Interviewer: The target is an immunity protein 35 domain-containing protein from Kitasatospora, possibly just one domain of it, and the binder is a nanobody.

The target sequence is MLSRSEAHDRAKEFLDQHYVNDPMTIVLQPELTAEHDWAWAVRFDSQEHLDTGDIFKAPFNRLLIVPKDGSPVHLAPTGFTMDQTAHYLGTGEHPGQQTEG

The starting nanobody is QVQLVESGGGSVQAGGSLRLSCAASGNTFSKLSMGWFRQGPGKEREGVASINVPKGTTYYTDSVKGRFTISQDNAKNTIYLQMNSLKPEDTAMYFCAGIFDLPDYPDLSDSIIYWGRGTQVTVSS

Here is the predicted structure of the unmutated complex.
């Protein structure tokens, strides 16, 4: 099971590769990391957005999912409603697996 | 629970003007950075103009500086994009977008960009 510190190491490794060709300076926001039963939710941003407030300098998705079992790090799915995102973070289930509907 | 509703798109001749509006629902407007992105046919989406609502600070992509003006009306929870001296290359679907300016987490909703459905702007020669 990955610790918070190990999750941040995995997140940095993923982001360094994912944004390798991007001019943005990606930084973790470790104080915003949230623990879920199955994963760490690791928040990040660009230093340029943090310094200026310019939305055009921010990553569109500022949340990484780091599974505690060592499964691959991935960006949080986009296109979800707030409720769908909360369900995914709580259970690891994509919204198409909802019990209602 | 941020919903963004655009209006004001349409067709206009080159040199004309249009004004886009984007209203944010709920009690979140004062915490957002908001703006417009656009996507022309066969092109990638690009930023156009944005405003940090709490601070009033504005940003523009170079191709629209001096022609487009973004503004806010806090009483109506709305931002506006005044588009003057329109050119055919401004033809695109324009999407209102918003993110929370500062993280204020009880949950993860503050990490997600919110999009409107888009409004078409067509500039003919």
């Amino acid at each position: 099971m990955l610790s918070r510190s190990e999750a941040h190491d995995r997140a940095k490794e993923f982001l360094d590769q994912h944004y390798v060709n991007d001019p943005m300076t990606i930084v973790l926001q470790p104080e915003l990391t949230a623990e879920h039963d199955w994963a760490w939710a690791v928040r990040f941003d660009s230093q340029e957005h943090l310094d200026t407030g310019d939305i055009f300098k921010a990553p569109f998705n500022r949340l990484l999912i780091v599974p505690k079992d060592g499964s691959p790090v991935h960006l949080a799915p986009t296109g979800f409603t707030m409720d769908q995102t909360a369900h995914y973070l709580g259970t690891g289930e994509h919204p198409g697996q909802q019990t209602e509907g | 629970q941020v919903q963004l509703v655009e209006s004001g798109g349409g067709s206009v001749q080159a040199g004309g003007s249009l004004r886009l509006s984007c209203a944010a629902s709920g009690n979140t407007f004062s915490k957002l950075s908001m703006g417009w992105f656009r996507q022309g046919p066969g092109k990638e989406r690009e930023g156009v103009a944005s405003i940090n609502v709490p601070k009033g600070t504005t940003y523009y992509t170079d191709s629209v500086k001096g022609r487009f003006t973004i503004s806010q009306d806090n009483a109506k929870n709305t931002i506006y994009l005044q588009m003057n001296s329109l050119k055919p290359e401004d033809t695109a679907m324009y999407f209102c977008a918003g993110i929370f300016d500062l993280p204020d987490y009880p949950d993860l909703s503050d990490s997600i960009i919110y999009w409107g459905r888009g409004t078409q702007v067509t500039v003919s020669s």

Where is the site?

Designer: It spans helical target residues such as Ile55, Phe56 and Met82, strand residues such as His36 and Arg43, and loop residues such as Phe60 and Arg62. Numbering runs sequentially along each chain, without an antibody scheme. All structures and binding outcomes here are computed, not measured. Each variant is compared with its parent, the best design so far.

Interviewer: Does Ser50 to Val, in the binder's CDR2, cost us any binding?

Designer: No, it brings a large predicted gain and becomes the parent. Both side chains lie against target Ile55 and Phe56, but valine is nonpolar and probably suits that greasy patch better. The pose also shifts: binder Gln1 and Val2 reach the target's Thr81 to Asp83 stretch, while Ile99 and Pro103 lose contacts. The gain may therefore be more than local.

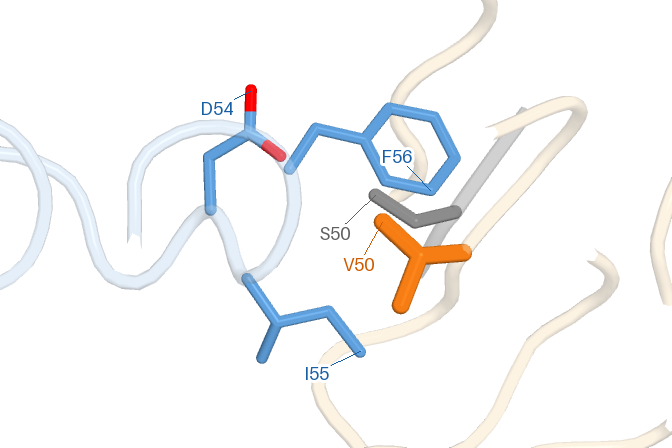
Ser50 to Val beside Asp54, Ile55 and Phe56, with the old side chain gray, the new one orange and target residues blue. Each close-up shows one of several predicted models, with close polar atoms joined by dashes; only those that persist from model to model count as bonds in the text.

Interviewer: Would Ser111 to Asp, in CDR3, compromise the hold?

Designer: Yes, severely, in the prediction. The serine rests against target Arg43 and hydrogen-bonds through its backbone to Arg62. Aspartate might seem a natural partner for arginines, yet no reliable pose emerges.

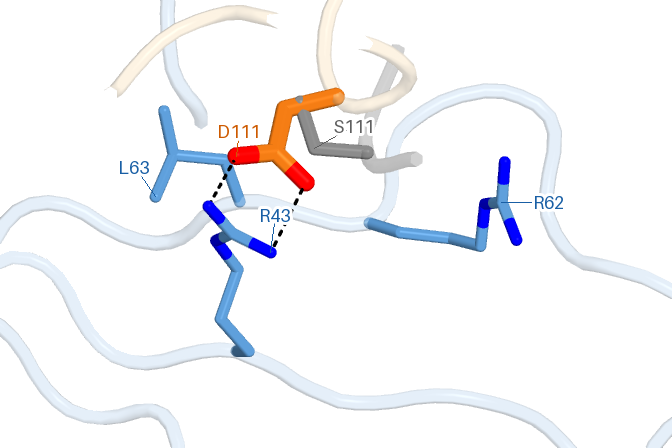
Ser111 to Asp near target Arg43, Arg62 and Leu63.

Interviewer: Does the Ser111 to Phe variant bind more tightly than the parent?

Designer: No, it is predicted to bind far less tightly, with no trustworthy placement. Backbone bonds need the chains close together, and a ring may not fit beside target Arg62.

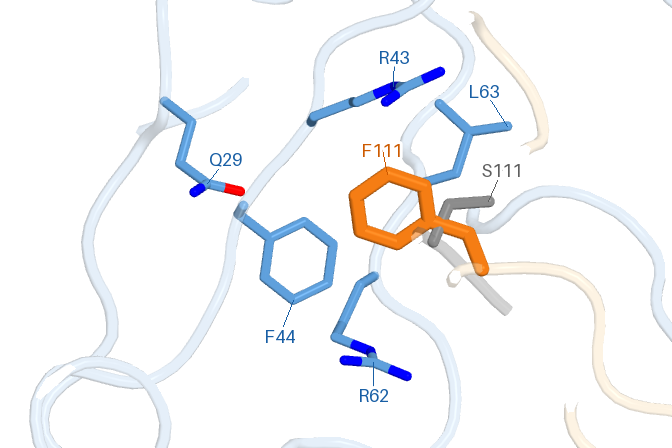
Ser111 to Phe with target Arg43, Phe44, Arg62 and Leu63.

Interviewer: Is there a cost to Ser111 to Tyr?

Designer: Yes, a large predicted loss, and the pose is again uncertain. Tyrosine offers a hydroxyl as serine does, but at the end of a bulky ring, so it is probably no substitute at close quarters.

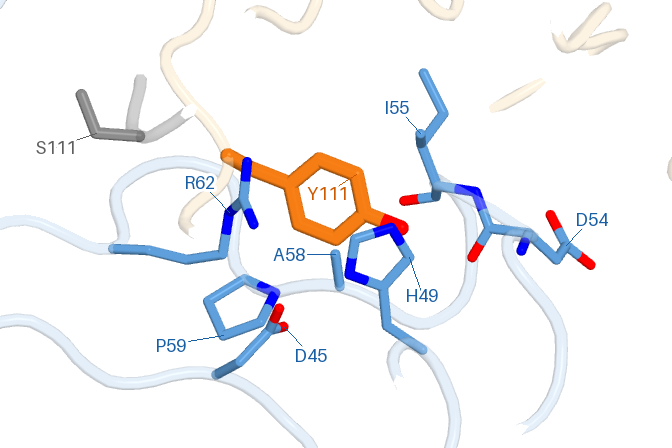
Ser111 to Tyr, overlaid on the parent's pose, near target Asp45, His49, Ile55 and Arg62.

Interviewer: Would Asp107 to Leu, also in CDR3, weaken the grip?

Designer: Yes, greatly, according to the model, which cannot settle on a pose. The aspartate hydrogen-bonds to target His36 and touches Leu89. Leucine could offer nonpolar contact but cannot form that bond, which may be the problem.

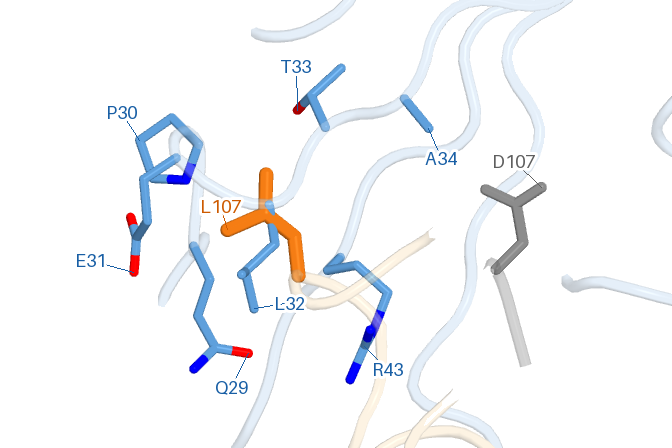
Asp107 to Leu, overlaid on the parent's pose, near target Leu32, Ala34 and Arg43.

Interviewer: Does Tyr59 to Phe, in CDR2, bind more tightly?

Designer: Yes, the prediction is tighter binding, and this becomes the parent. Tyrosine hydrogen-bonds to the backbone of target Thr52 and touches Asp54. Phenylalanine gives up that bond but lies against Gly53, Asp54 and Phe56, suggesting that ring packing matters more here than the hydroxyl. Elsewhere, binder Ile112 meets target Thr78, and binder Gln1 loses its bond to Asp83.

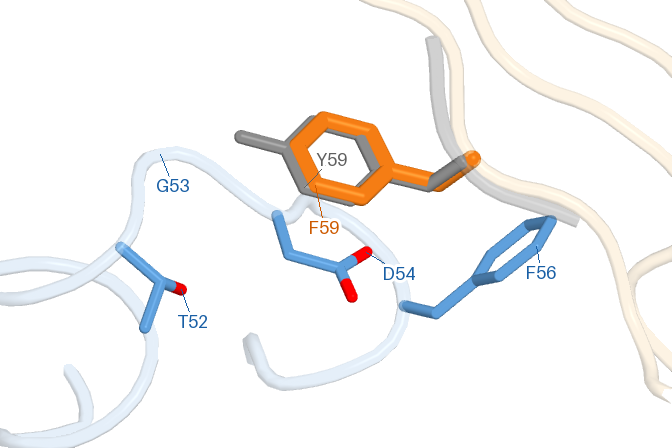
Tyr59 to Phe beside target Thr52, Gly53, Asp54 and Phe56.

Interviewer: Does Asp110 to Ser, in CDR3, cost us anything?

Designer: Yes, much of the predicted binding. The aspartate forms a salt bridge with target Arg62, alongside backbone hydrogen bonds to Arg43 and Arg62. Neutral serine gives no dependable pose, perhaps because the charge pairing holds this stretch of loop in place.

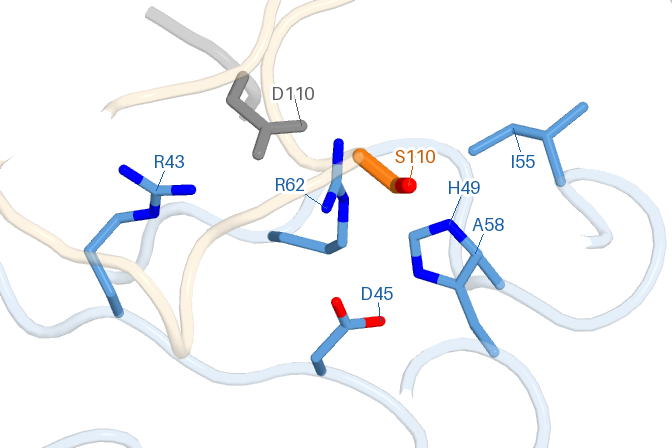
Asp110 to Ser, overlaid on the parent's pose, near target Arg43, Asp45 and Arg62.

Interviewer: Would Ile113 to Gln, further along CDR3, loosen the hold?

Designer: Yes, the modelled hold is far weaker and the placement unclear. Isoleucine sits against target Phe60, and their backbones hydrogen-bond. Polar, flexible glutamine probably covers that ring less well and may unsettle the backbone pairing.

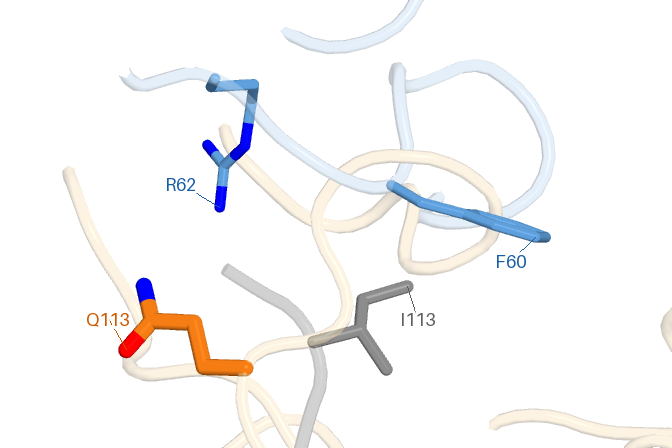
Ile113 to Gln, overlaid on the parent's pose, beside target Phe60 and Arg62.

Interviewer: Is Ser111 to Asn a tighter binder?

Designer: No, it is expected to be far weaker, and it lacks a convincing pose. Asparagine is neutral and polar but larger than serine, so even modest extra bulk may disturb the backbone bonds to target Arg62.

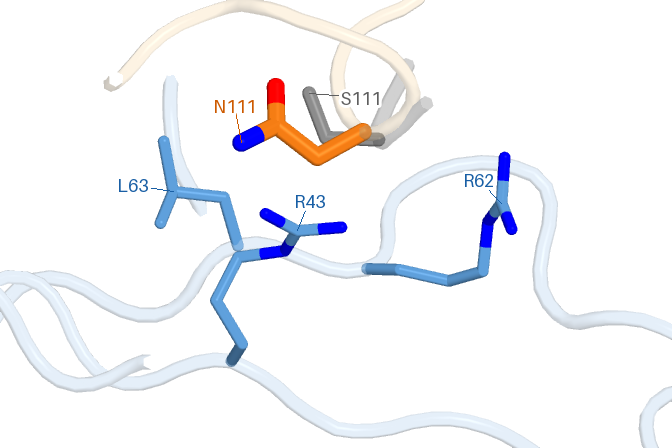
Ser111 to Asn near target Arg43, Arg62 and Leu63.

Interviewer: Does Ser111 to Asp cost binding now that the parent carries Phe59?

Designer: Yes, the predicted loss is large here too. The serine's contacts with target Arg43 and Arg62 give way to an unresolved pose. Since asparagine fares similarly, charge alone is an unlikely explanation.

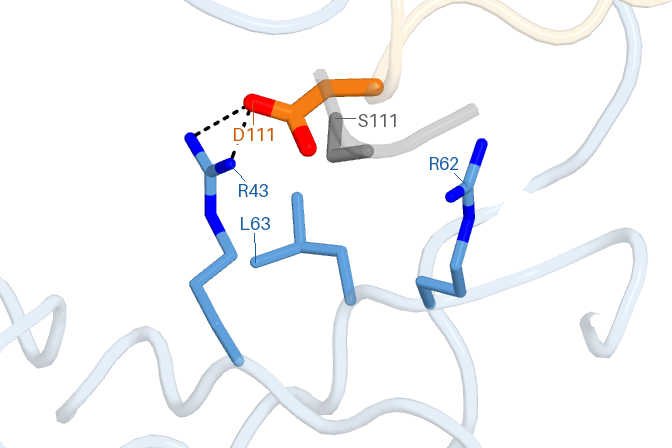
Ser111 to Asp with target Arg43, Arg62 and Leu63.

Interviewer: Would Asp107 to Ile compromise the hold?

Designer: Yes, badly, by prediction, leaving no credible pose. Isoleucine branches differently from leucine, but neither can replace the hydrogen bond to target His36. That points to a need for polarity, despite Leu89 nearby.

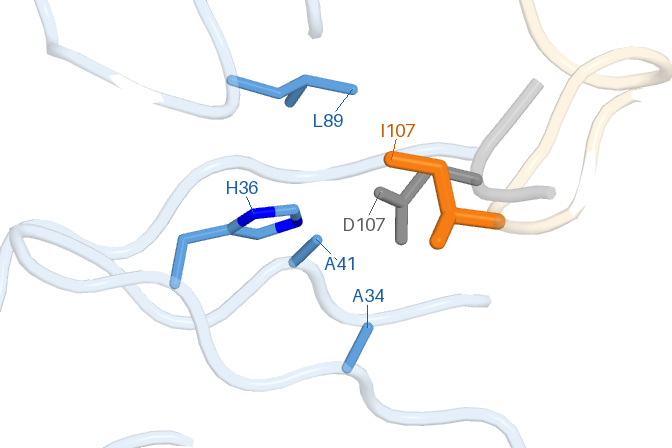
Asp107 to Ile among target Ala34, His36, Ala41 and Leu89.

Interviewer: Does Ser111 to Trp bind more tightly?

Designer: No, computed binding is far weaker, with no firm placement. Acidic, neutral polar and aromatic replacements all exceed serine in size, so limited room beside target Arg43 and Arg62 is the simplest inference.

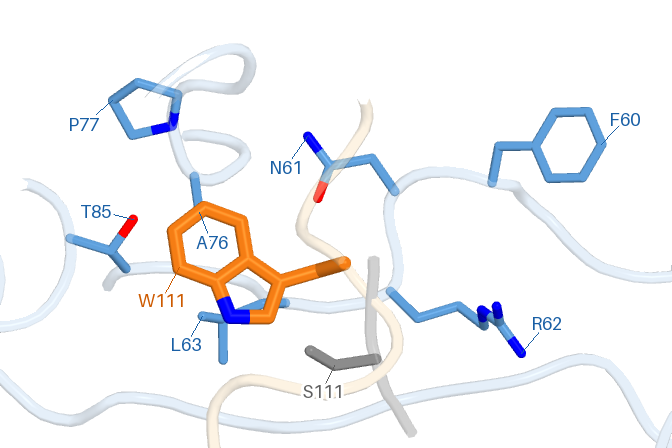
Ser111 to Trp near target Phe60, Asn61, Arg62 and Leu63.

Interviewer: Do we lose anything with Ser109 to Leu, in CDR3?

Designer: Yes, predicted binding drops sharply and the pose becomes doubtful. Serine hydrogen-bonds to target Arg43 through its backbone, which leucine could also do, so the contacts don't explain this. A change in loop shape is possible.

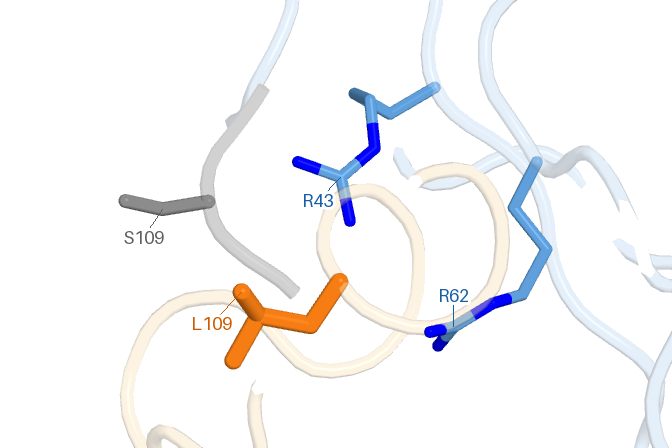
Ser109 to Leu, overlaid on the parent's pose, near target Arg43 and Arg62.

Interviewer: Would Tyr114 to Lys, at the end of CDR3, weaken the hold?

Designer: Yes, the prediction is much weaker. Tyrosine's ring lies against target Met82, which lysine only grazes. Binder Val2 also leaves Met82, Asp107 leaves Leu89, and Ser111 loses a backbone bond to Arg62. The ring may both cover the methionine and brace the loop.

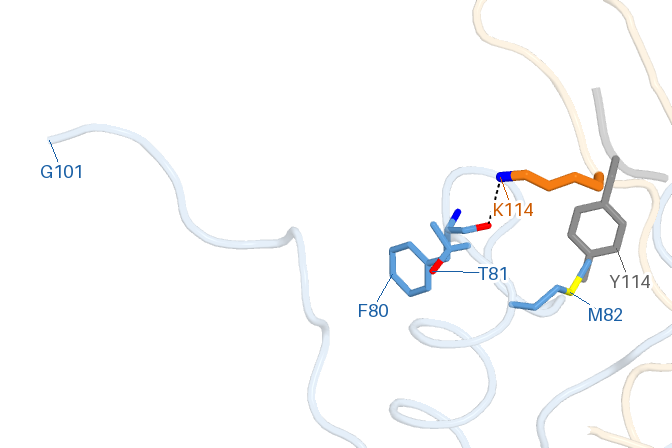
Tyr114 to Lys near target Phe80, Thr81 and Met82.

Interviewer: Does Tyr105 to Asp, in CDR3, bind more tightly?

Designer: No, far less tightly in the model, with no reliable pose. Tyrosine lies along target Met82, Asp83 and Ala86 and hydrogen-bonds to Asp83. Aspartate removes the ring and would bring like charges together, and either could be responsible.

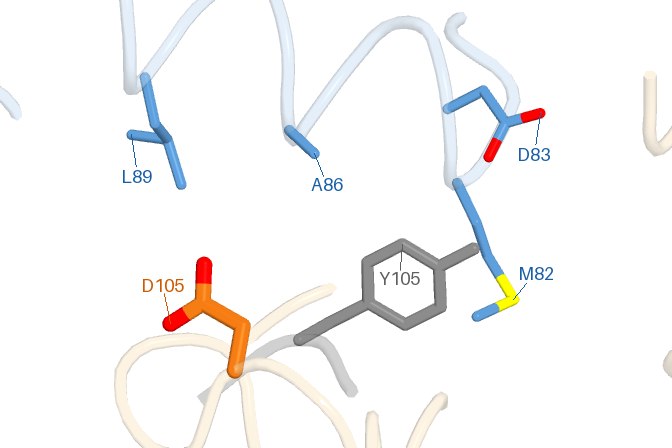
Tyr105 to Asp beside target Met82, Asp83, Ala86 and Leu89.

Interviewer: Does Ile99 to Asp, early in CDR3, cost us binding?

Designer: No, it gains predicted binding and becomes the parent. Isoleucine touches target Ile55; aspartate keeps that contact and adds a salt bridge to Arg62, the likely source of the gain. Binder Ser33 and Ile113 now meet Ile55 too, although Asp110 loses its backbone bond to Arg62.

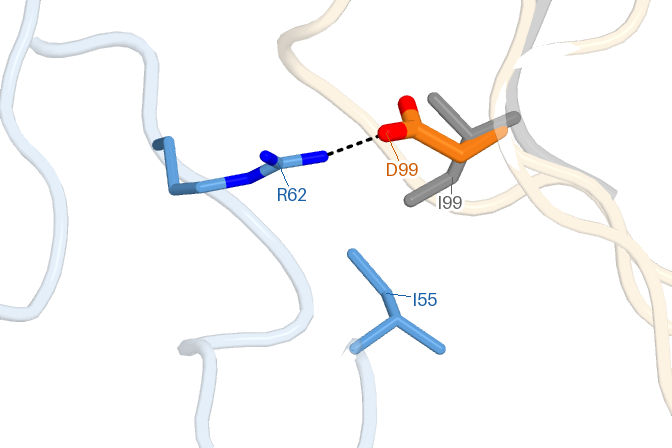
Ile99 to Asp beside target Ile55 and Arg62.

Interviewer: Would Ser33 to Thr, in CDR1, compromise the hold?

Designer: Yes, the predicted hold is far weaker. Both residues touch target Ile55, but binder Asn52 loses its hydrogen bond to the backbone of target Gly53. The added methyl may nudge the surfaces apart, though the contacts only partly explain so large a drop.

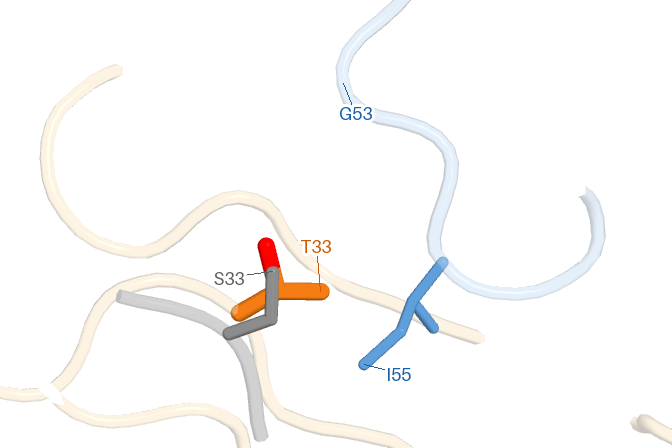
Ser33 to Thr near target Gly53 and Ile55.

Interviewer: Does Asp99 to Met bind more tightly than the parent?

Designer: No, it is predicted to bind less tightly. Methionine touches target Ile55 and Arg62 but cannot form the salt bridge. Binder Asp110 regains a backbone bond to Arg62 while Ser111 loses one. With isoleucine and methionine both behind aspartate, charge seems to be what counts here.

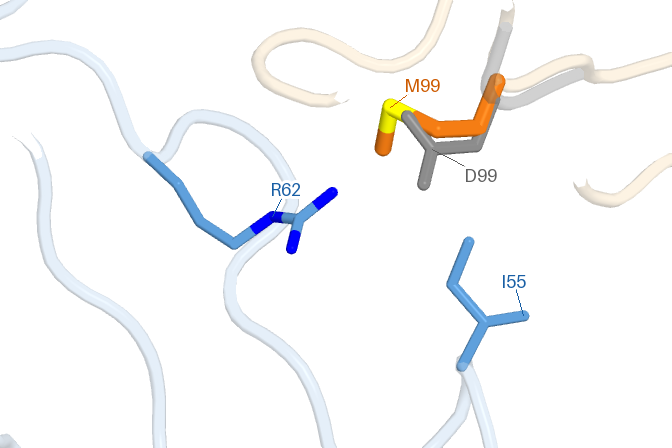
Asp99 to Met beside target Ile55 and Arg62.

Interviewer: Which design comes out best overall?

Designer: The one carrying Ser50 to Val, Tyr59 to Phe and Ile99 to Asp. Its predicted binding is far better than the starting nanobody's, and its interface is modelled with confidence.

Its sequence is QVQLVESGGGSVQAGGSLRLSCAASGNTFSKLSMGWFRQGPGKEREGVAVINVPKGTTFYTDSVKGRFTISQDNAKNTIYLQMNSLKPEDTAMYFCAGDFDLPDYPDLSDSIIYWGRGTQVTVSS

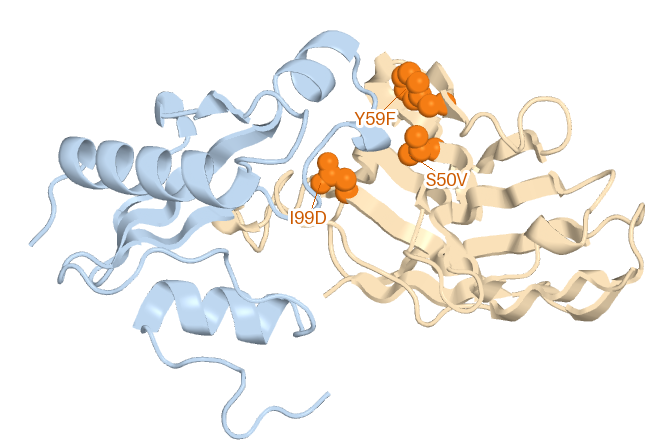
The final complex, with the target pale blue, the binder pale orange and side chains that differ from the start as orange spheres.

Interviewer: What does this target want from a binder?

Designer: The predictions favor nonpolar cover for target Ile55, Phe56 and Phe60, supplied by binder Val50, Phe59 and Ile113 with framework Phe37 and Trp115. They favor acidic partners for target Arg62 at binder positions 99 and 110, and Asp107 as a hydrogen-bond partner for target His36. Around target Met82, they favor the rings of binder Tyr105 and Tyr114.

They also favor keeping serine at binder positions 33, 109 and 111, where the interface appears to need a close approach, in CDR3 through backbone bonds to target Arg43 and Arg62. The mutations to avoid add bulk at those serines, remove the acidic side chains, or put polar or charged groups in place of Ile113 or those tyrosines.